# Design review: a nanobody against Drosophila PLK4

The target was the serine/threonine-protein kinase PLK4 from Drosophila melanogaster, a family of kinase best known for controlling centriole duplication. The chain reviewed here may be only one domain of it.

Target sequence: GPMGQNIPIKRINVPEIGIATELSHGVVQVQFYDGSVVSVIPSMQGGGITYTQPNGTSTHFGKGDDLPFPVRDRVGQIPNIQLKLKTAPLLGS

The binder was a nanobody, a single antibody domain that reaches its target mainly through three loops, CDR1, CDR2 and CDR3.

Starting binder sequence: QVQLVESGGGLVQAGGSLRLSCAASRRLGFGDNIAWFRQAPGKEREFVAKIFSSSGVTTYGDSVKGRFTISRDKGKNTVYLQMDSLKPEDTAVYYCAADSSVLLETSPEAFDYWGQGTQVTVSS

This is the structural model for those sequences.
């Protein structure tokens, strides 16, 4: 397709938080230790986030949407996690 | 919605310092990220620095890293850009901009709100 496959290009373990993955189109995904997942979409691709509960239920929040407290707490950690991803080596390099 | 007003620009000699302010029309909350951009005549807008309101995380463009510092006041209405060791190449109109992205977005197209700019001129 126009953007190619959206595959993992970086992955790091973030102590006390979980596993962070950067995908080839710039999506950042964090799987937290409790089993929940937050996926953050770059602004140029529409933005927003997807929160997946440990039971598999997913909810999408658009840019500027109010976030419930459990989601807000997780989202607040993502800028620092992305800084750590910037210095991580590419997978398969 | 937010309105942004820059101030603090002026004329300074090379090696000098200036502090720019970006005043927001409301308190900056969780989803309000502020960045500085600059534009010299005939050039594209260049990313300078960004601060996330949610975490206080900062990032800088390569050309200013180590010389400029972005910060936020305790009242959470104003973001500052401290510019030290200024060079003639730093001469530009400086714009503050806001977005609500969680990611480290540095492209001007990712920012929803812009100030009108403040001129910084660094003489040799």
């Amino acid at each position: 397709g126009p953007m190619g496959q959206n595959i993992p290009i970086k992955r790091i373990n973030v102590p006390e938080i979980g596993i962070a993955t950067e995908l080839s189109h710039g999506v950042v995904q964090v799987q937290f230790y409790d089993g929940s997942v937050v996926s953050v979409i770059p602004s140029m691709q529409g933005g927003g986030i997807t929160y997946t509960q440990p039971n598999g239920t997913s909810t999408h929040f658009g840019k500027g949407d109010d976030l419930p407290f459990p989601v807000r707490d997780r989202v607040g950690q993502i800028p620092n996690i992305q800084l750590k991803l910037k210095t991580a080596p590419l997978l398969g390099s | 919605q937010v309105q942004l007003v820059e101030s603090g620009g002026g004329l300074v000699q090379a090696g000098g310092s200036l502090r720019l302010s970006c005043a927001a029309s409301r308190r900056l909350g969780f989803g309000d990220n502020i960045a500085w951009f600059r534009q010299a005549p005939g050039k594209e807008r260049e990313f300078v620095a960004k601060i996330f309101s949610s975490s206080g995380v900062t990032t800088y463009g390569d050309s200013v890293k180590g010389r400029f510092t972005i910060s936020r006041d305790k009242g959470k209405n104003t973001v500052y850009l401290q510019m030290d060791s200024l060079k003639p190449e730093d001469t530009a109109v400086y714009y503050c901009a806001a977005d609500s992205s969680v990611l480290l977005e540095t492209s001007p197209e990712a920012f929803d709100y812009w100030g009108q700019g403040t001129q910084v001129t660094v003489s040799s």

Both chains are numbered sequentially along the sequences shown, so binder numbers do not follow an antibody numbering scheme. Structures and outcomes alike were computed, not measured: each effect came from comparing how a structure prediction model rated the interfaces. Whether any of these designs binds in reality is unknown.

The site on the target combined a helical face with neighboring strands and loops. The helical part included Arg72, Val75, Gly76, Ile78, Pro79, Asn80, Gln82 and Leu83. Strand residues Gly26, Val28, Val40 and Ile49 supplied a largely greasy floor. Around them ran loops holding Ile41, Pro42, Ser43 and Met44 on one stretch, and Gly62, Lys63, Gly64, Asp65 and Leu67 on another.

In the starting model, binder Phe30 in CDR1 lay against target Leu67, Arg72, Val75 and Gly76. Phe52 and Val57 in CDR2 both met target Pro79. CDR3 did the rest. Its Val102 and Leu103 covered the strand residues, with Leu103 also reaching target Pro42 and Gln82. Leu104 hydrogen-bonded to target Gln82 through its own backbone and touched Leu83. The Glu105 side chain hydrogen-bonded to target Ser43, at both its side chain and its backbone. Glu109 rested on target Met44, and Asp112 formed a salt bridge with target Lys63.

Each round below tested a mutation on the parent, meaning the best design so far.

Round 1. If V57N was introduced in CDR2, the predicted verdict for binding was severe impairment, so the parent stayed as it was. Val57 had rested against target Pro79. Asn57 made only marginal contact with target Pro79 and Asn80, although binder Glu105 gained a contact with target Pro42. A likely reason is that a polar amide is a poorer partner for proline's nonpolar ring than valine's hydrocarbon side chain.

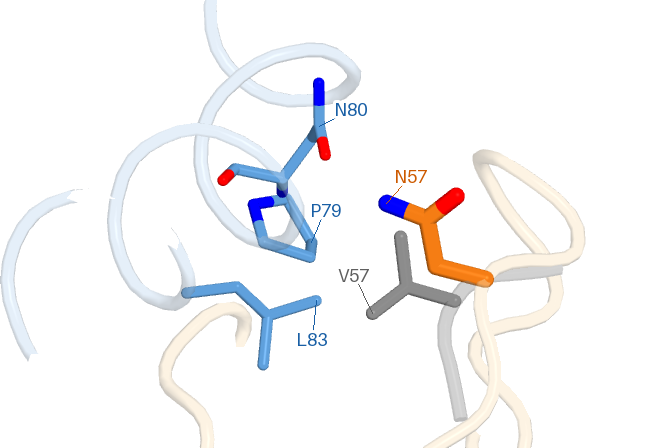
V57N in close-up, with the old side chain in gray, the new one in orange and target residues Pro79, Asn80 and Leu83 in blue. Each close-up shows one of several predicted models, with close polar atoms joined by dashes; the text follows the consensus of the predictions, so the two can differ.

Round 2. Against the parent, A110T in CDR3 was predicted to leave the nanobody a better binder, and it was carried forward. Ala110 had sat at the edge of the interface, with little more than a graze of target Ser43 and Lys63. Thr110 settled against target Ser43 and Met44. The gain probably came from the extra bulk, which let the side chain fill space that alanine's single methyl group had left open.

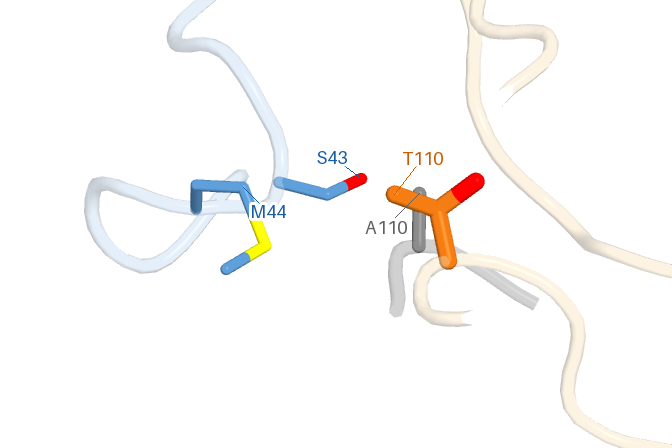
A110T in close-up, shown with target residues Ser43 and Met44.

Round 3. The predicted standing of F30V, in CDR1, against the parent was that it underperformed, and the mutation was dropped. In the parent, Phe30 covered target Arg72, Val75 and Gly76 on the helical face. Val30 kept only the contact with Arg72. Valine is nonpolar too, so greasiness alone did not preserve the contact; the loss of the broad aromatic ring is the likelier explanation.

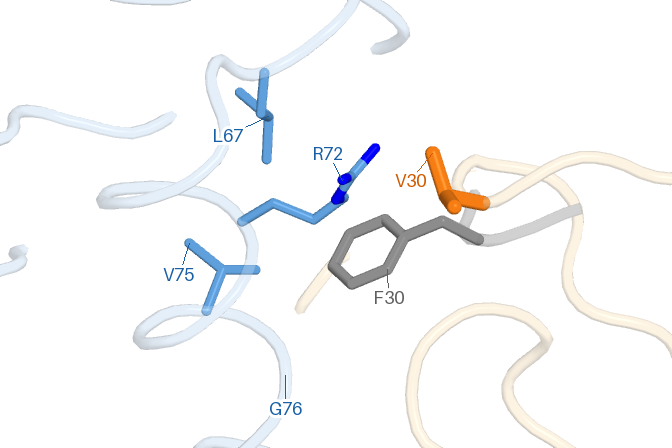
F30V in close-up, shown with target residues Leu67, Arg72, Val75 and Gly76.

Round 4. If L103K was introduced in CDR3, the predicted verdict for binding was severe impairment, and the parent was kept. Leu103 had been buried against target Val28, Val40, Pro42 and Gln82. With lysine there, the model could not place the binder reliably, so no new contacts can be described. Putting a positive charge among mostly nonpolar residues, with no acidic partner among them, would be expected to be costly.

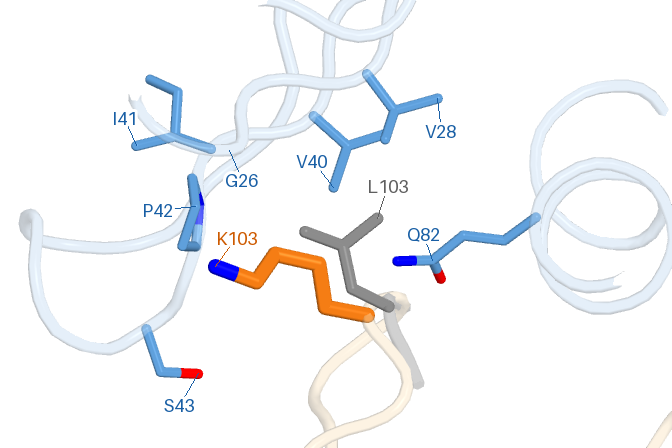
L103K laid onto the earlier design's pose, shown with target residues Gly26, Val28, Val40, Ile41, Pro42, Ser43 and Gln82.

Round 5. Against the parent, V102F in CDR3 was predicted to leave the nanobody an essentially unchanged binder, so it was not adopted. Val102 had touched target Val40, Ile49, Val75 and Ile78. Phe102 kept Ile49 and Val75, gave up Val40 and Ile78, and picked up target Gly48 and Leu67. One nonpolar side chain had replaced another, and the contacts exchanged may roughly have balanced out.

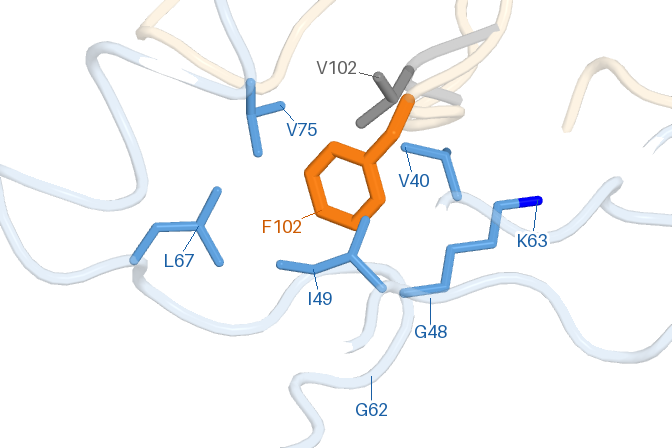
V102F in close-up, shown with target residues Val40, Gly48, Ile49, Gly62, Lys63, Leu67 and Val75.

Round 6. The predicted standing of S100A, near the start of CDR3, against the parent was that it roughly matched it, and the parent was retained. Ser100 had come only lightly near target Lys63 and Gly64. Ala100 sat more firmly against Lys63, with no accompanying predicted gain. Since the serine had made no hydrogen bond to the target, removing its hydroxyl probably cost little.

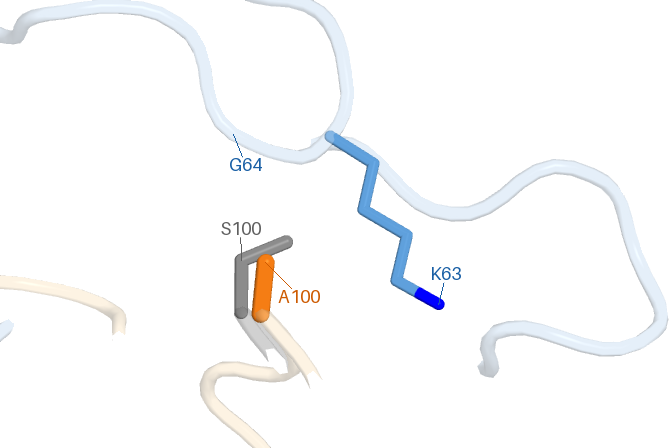
S100A in close-up, shown with target residues Lys63 and Gly64.

Round 7. If L103V was introduced, the predicted verdict for binding was severe impairment, and it went no further. Leu103 had spanned target Val28, Val40, Pro42 and Gln82, whereas Val103 held only Val40. Losses appeared elsewhere as well: binder Phe30 no longer met target Val75 and Gly76, and binder Val102 let go of Val40. Valine is nonpolar but shorter than leucine, so it was probably too small to fill the space.

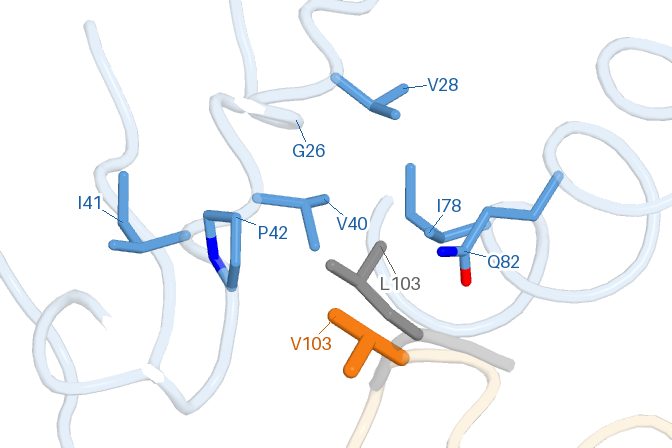
L103V in close-up, shown with target residues Gly26, Val28, Val40, Ile41, Pro42, Ile78 and Gln82.

Round 8. Against the parent, F30M was predicted to leave the nanobody a poorer binder, and it was set aside. Phe30 had lain across target Arg72, Val75 and Gly76; Met30 stayed on Arg72 alone, the same remnant that valine had kept. Methionine is long and nonpolar, so length did not rescue the position. This again suggests that the flat aromatic ring mattered here.

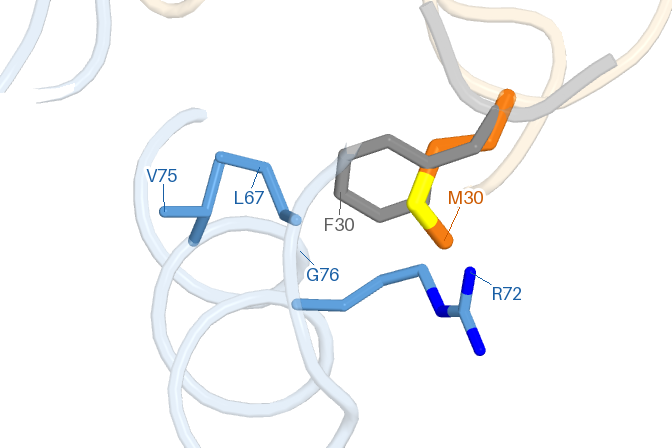
F30M in close-up, shown with target residues Leu67, Arg72, Val75 and Gly76.

Round 9. The predicted standing of T110I against the parent was that it roughly matched it, so threonine stayed. Thr110 had touched target Ser43 and Met44. Ile110 kept Ser43 and lost Met44, while binder Glu105 gained target Pro42. Isoleucine has no hydroxyl, so the near-tie suggests that threonine's value at this position lay more in its bulk than in its polar group.

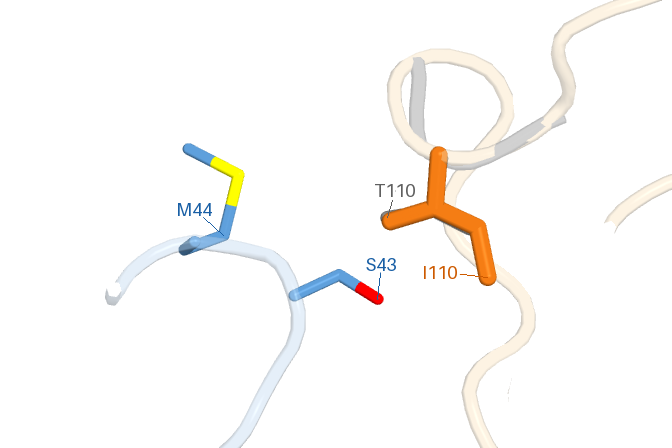
T110I in close-up, shown with target residues Ser43 and Met44.

Round 10. If L103F was introduced, the predicted verdict for binding was impairment, and the parent was kept. Phe103 held everything Leu103 had touched, namely target Val28, Val40, Pro42 and Gln82, and added Gly26 and Ile41. Binder Val102 lost target Ile78. The wider contact therefore does not explain the poorer prediction. The larger ring may have fitted less comfortably than leucine, but the contacts alone cannot show this.

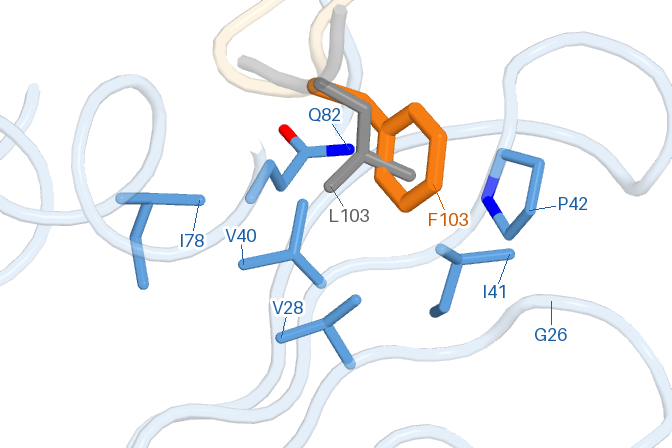
L103F in close-up, shown with target residues Gly26, Val28, Val40, Ile41, Pro42, Ile78 and Gln82.

Round 11. Against the parent, S100H was predicted to leave the nanobody an essentially unchanged binder, and it was not carried forward. Ser100 had only skimmed target Lys63 and Gly64, while His100 rested on Gly64. A small nonpolar residue and a larger polar ring had now both given about the same result as serine, which suggests that this edge of the interface was indifferent to the side chain.

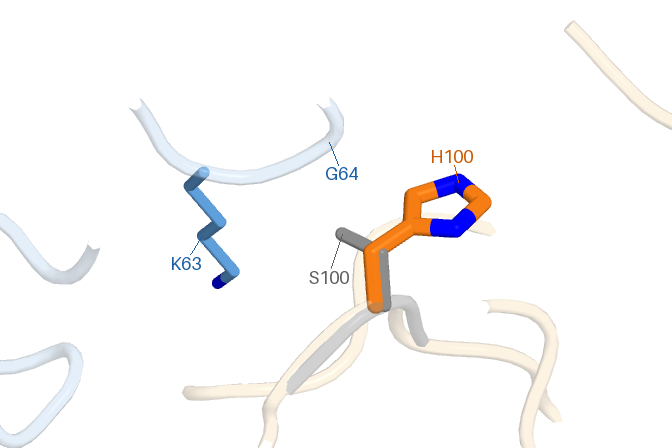
S100H in close-up, shown with target residues Lys63 and Gly64.

Round 12. The predicted standing of L103W against the parent was that it underperformed by a wide margin, so leucine remained. Trp103 kept target Val28, Val40 and Gln82 but lost Pro42. Around it, binder Phe30 lost target Gly76, and binder Val102 lost Val40 and Ile78. Tryptophan is much bulkier than leucine, and its size probably disturbed the neighboring contacts.

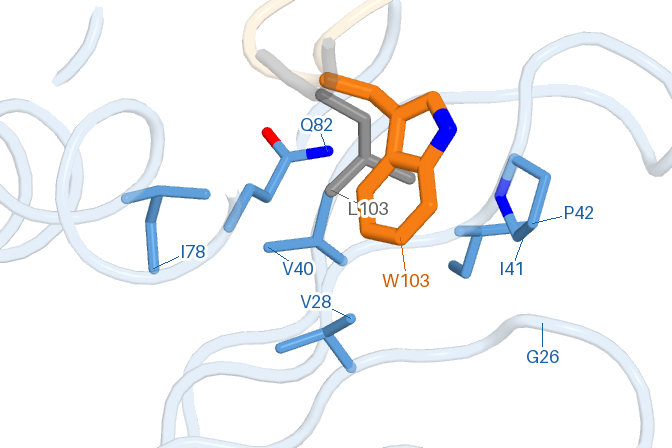
L103W in close-up, shown with target residues Gly26, Val28, Val40, Ile41, Pro42, Ile78 and Gln82.

Round 13. If F52M was introduced in CDR2, the predicted verdict for binding was improvement, and it joined A110T in the parent. Phe52 and Met52 both rested on target Pro79. Elsewhere, binder Val102 lost its contact with target Ile78, and binder Leu104 no longer lay against Gln82. None of this accounts for the gain. Methionine is more flexible than phenylalanine and may have suited the proline better, but that is conjecture.

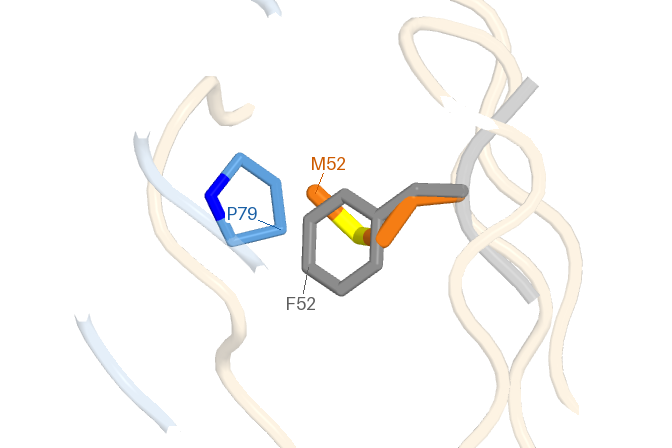
F52M in close-up, shown with target residue Pro79.

Round 14. Against the parent, E105H in CDR3 was predicted to leave the nanobody a far poorer binder, and it was rejected. The Glu105 side chain had hydrogen-bonded to both the side chain and the backbone of target Ser43, and lay against that residue too. With His105 the model reached no dependable placement, so the new contacts are unknown. Histidine lacks glutamate's carboxylate, and losing that group is the likeliest cause.

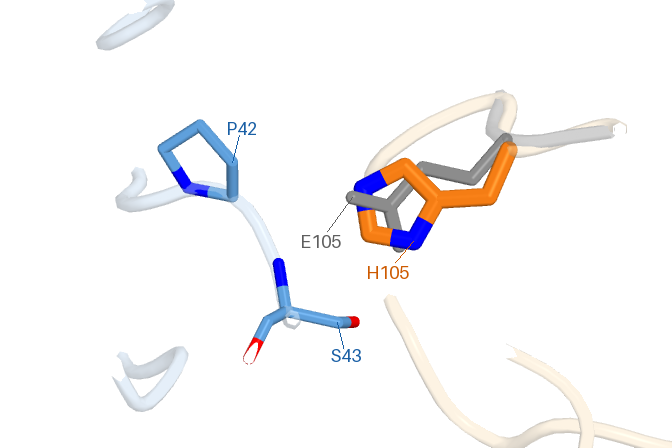
E105H laid onto the earlier design's pose, shown with target residues Pro42 and Ser43.

Round 15. The predicted standing of T110K against the parent was that it underperformed by a wide margin, and threonine was kept. Thr110 had been in contact with target Ser43 and Met44. Lys110 gave no trustworthy arrangement to compare with it. Threonine and isoleucine had both been accepted here, so the trouble probably lay in lysine's length or its positive charge, which would sit in the neighborhood of target Lys63.

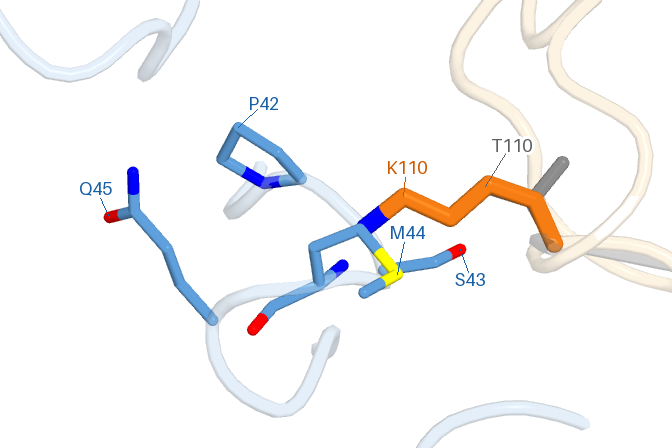
T110K laid onto the earlier design's pose, shown with target residues Pro42, Ser43, Met44 and Gln45.

Round 16. If G31R was introduced in CDR1, the predicted verdict for binding was improvement, and it was added to the parent. Gly31 had made no consistent contact with the target. The Arg31 side chain hydrogen-bonded to the backbone of target Gly62 and Asp65, and lay against Gly64 and Leu67. A long side chain rich in hydrogen-bonding groups probably reached a loop that glycine, having no side chain, could not.

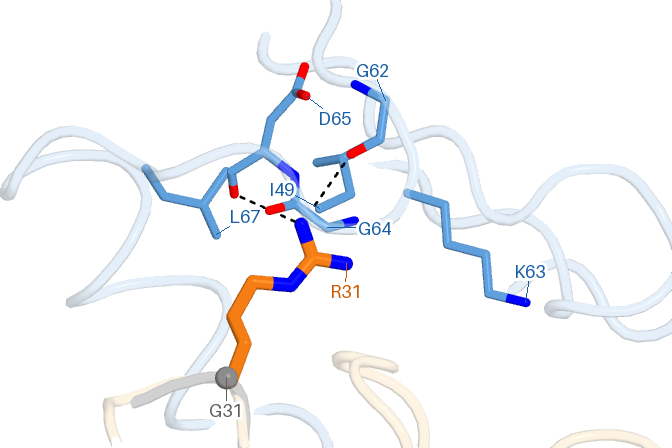
G31R in close-up, shown with target residues Ile49, Gly62, Lys63, Gly64, Asp65 and Leu67.

Round 17. Against the parent, F30Q was predicted to leave the nanobody a poorer binder, and it was discarded. In this parent Phe30 met target Arg72 and Val75; Gln30 kept Arg72 and lost Val75. Valine, methionine and glutamine had now each failed to hold Val75. Since none of them is aromatic, the result fits the inference that the ring was what this position needed.

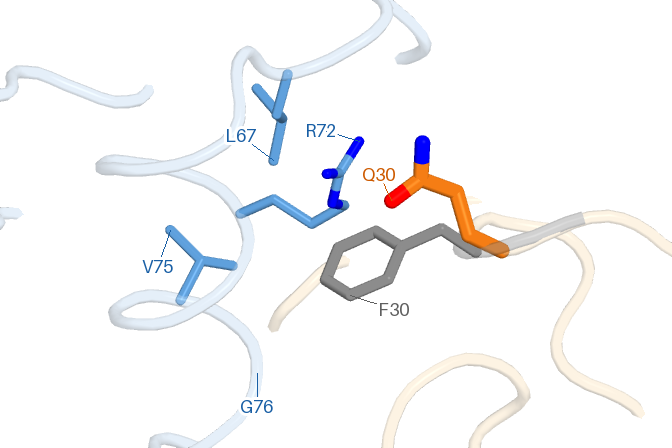
F30Q in close-up, shown with target residues Leu67, Arg72, Val75 and Gly76.

Round 18. The predicted standing of M52F against the parent was that it underperformed, so methionine stayed. This reversed the CDR2 change of round 13, now with Arg31 present. Phe52 rested on target Pro79 just as Met52 had, and binder Leu104 regained its contact with target Gln82. The contacts again fail to explain the preference, but the prediction favored methionine in both directions.

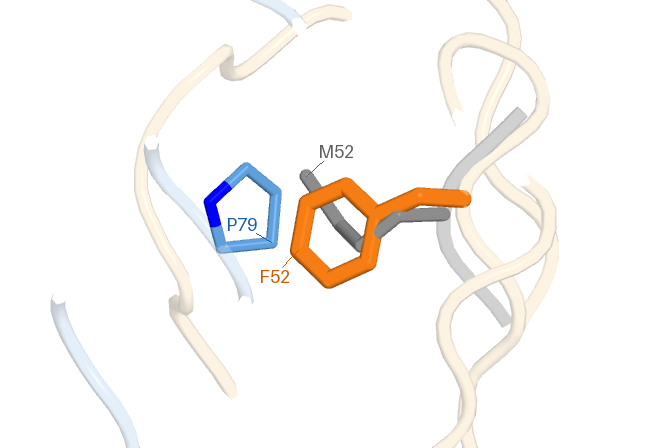
M52F in close-up, shown with target residue Pro79.

Round 19. If E105Y was introduced, the predicted verdict for binding was severe impairment, and the parent stood. Glu105 had held target Ser43 through side-chain hydrogen bonds to its side chain and backbone. Tyr105 produced no placement firm enough to interpret. Tyrosine can hydrogen-bond, as histidine can, but neither carries a carboxylate, which again points to that group as the feature that mattered.

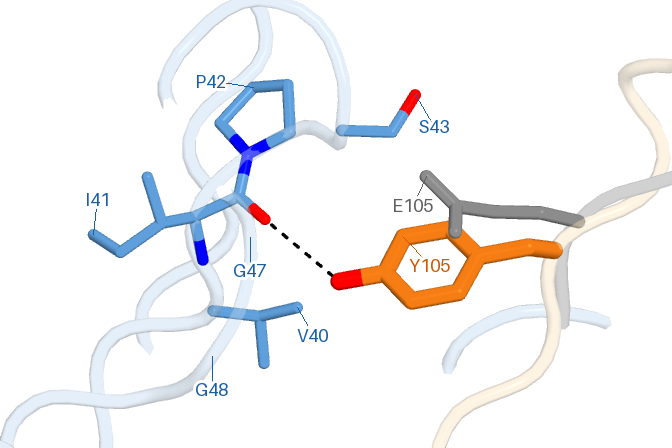
E105Y laid onto the earlier design's pose, shown with target residues Val40, Ile41, Pro42, Ser43, Gly47 and Gly48.

The best design overall was therefore the parent left standing after round 19, which carried A110T, F52M and G31R. It was predicted to be a far better binder than the starting design, and its modelled interface was confident.

Final binder sequence: QVQLVESGGGLVQAGGSLRLSCAASRRLGFRDNIAWFRQAPGKEREFVAKIMSSSGVTTYGDSVKGRFTISRDKGKNTVYLQMDSLKPEDTAVYYCAADSSVLLETSPETFDYWGQGTQVTVSS

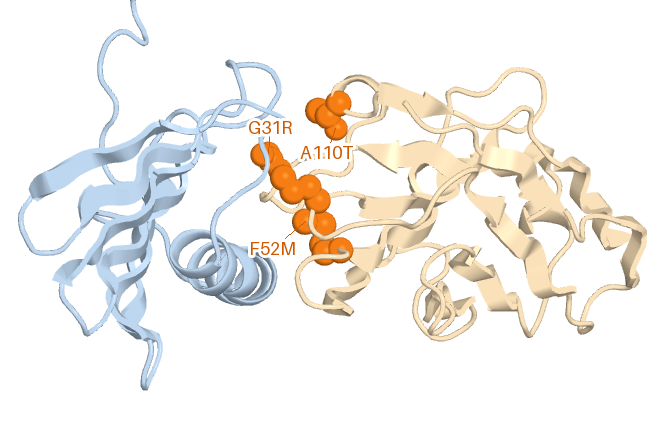
The whole final complex, with the target in pale blue, the binder in pale orange and the side chains that differ from the start as orange spheres.

What this target wants from a binder, as far as the predictions go, is a well-fitted greasy core with precise polar contacts around it. The core is binder position 103, set against target Val28, Val40, Pro42 and Gln82. The predictions favor leucine there: valine, phenylalanine, tryptophan and lysine all did worse, so neither a smaller, a larger nor a charged side chain is advisable. Touching more of the target was no guarantee of a better result, as phenylalanine showed. Neighboring position 102 was more forgiving, with valine and phenylalanine about equal.

At position 105, facing target Ser43, the predictions favor glutamate and warn against histidine and tyrosine. At position 30, against target Arg72 and Val75, they favor phenylalanine over valine, methionine and glutamine. Position 31 is well served by arginine, which can reach the backbone of target Gly62 and Asp65; no other replacement for glycine was tried.

Near target Pro79, valine is preferred to asparagine at position 57, and methionine to phenylalanine at position 52, though the reason for the latter is unclear. At position 110, beside target Ser43, threonine improved on alanine and isoleucine about equaled threonine, while lysine should be avoided. Position 100 tolerated serine, alanine and histidine alike, so it offers little leverage but some freedom.

The salt bridge from binder Asp112 to target Lys63, the contact of Glu109 with Met44 and the backbone hydrogen bond from Leu104 to Gln82 persisted in the final model. None of those positions was varied, so their importance remains an open question.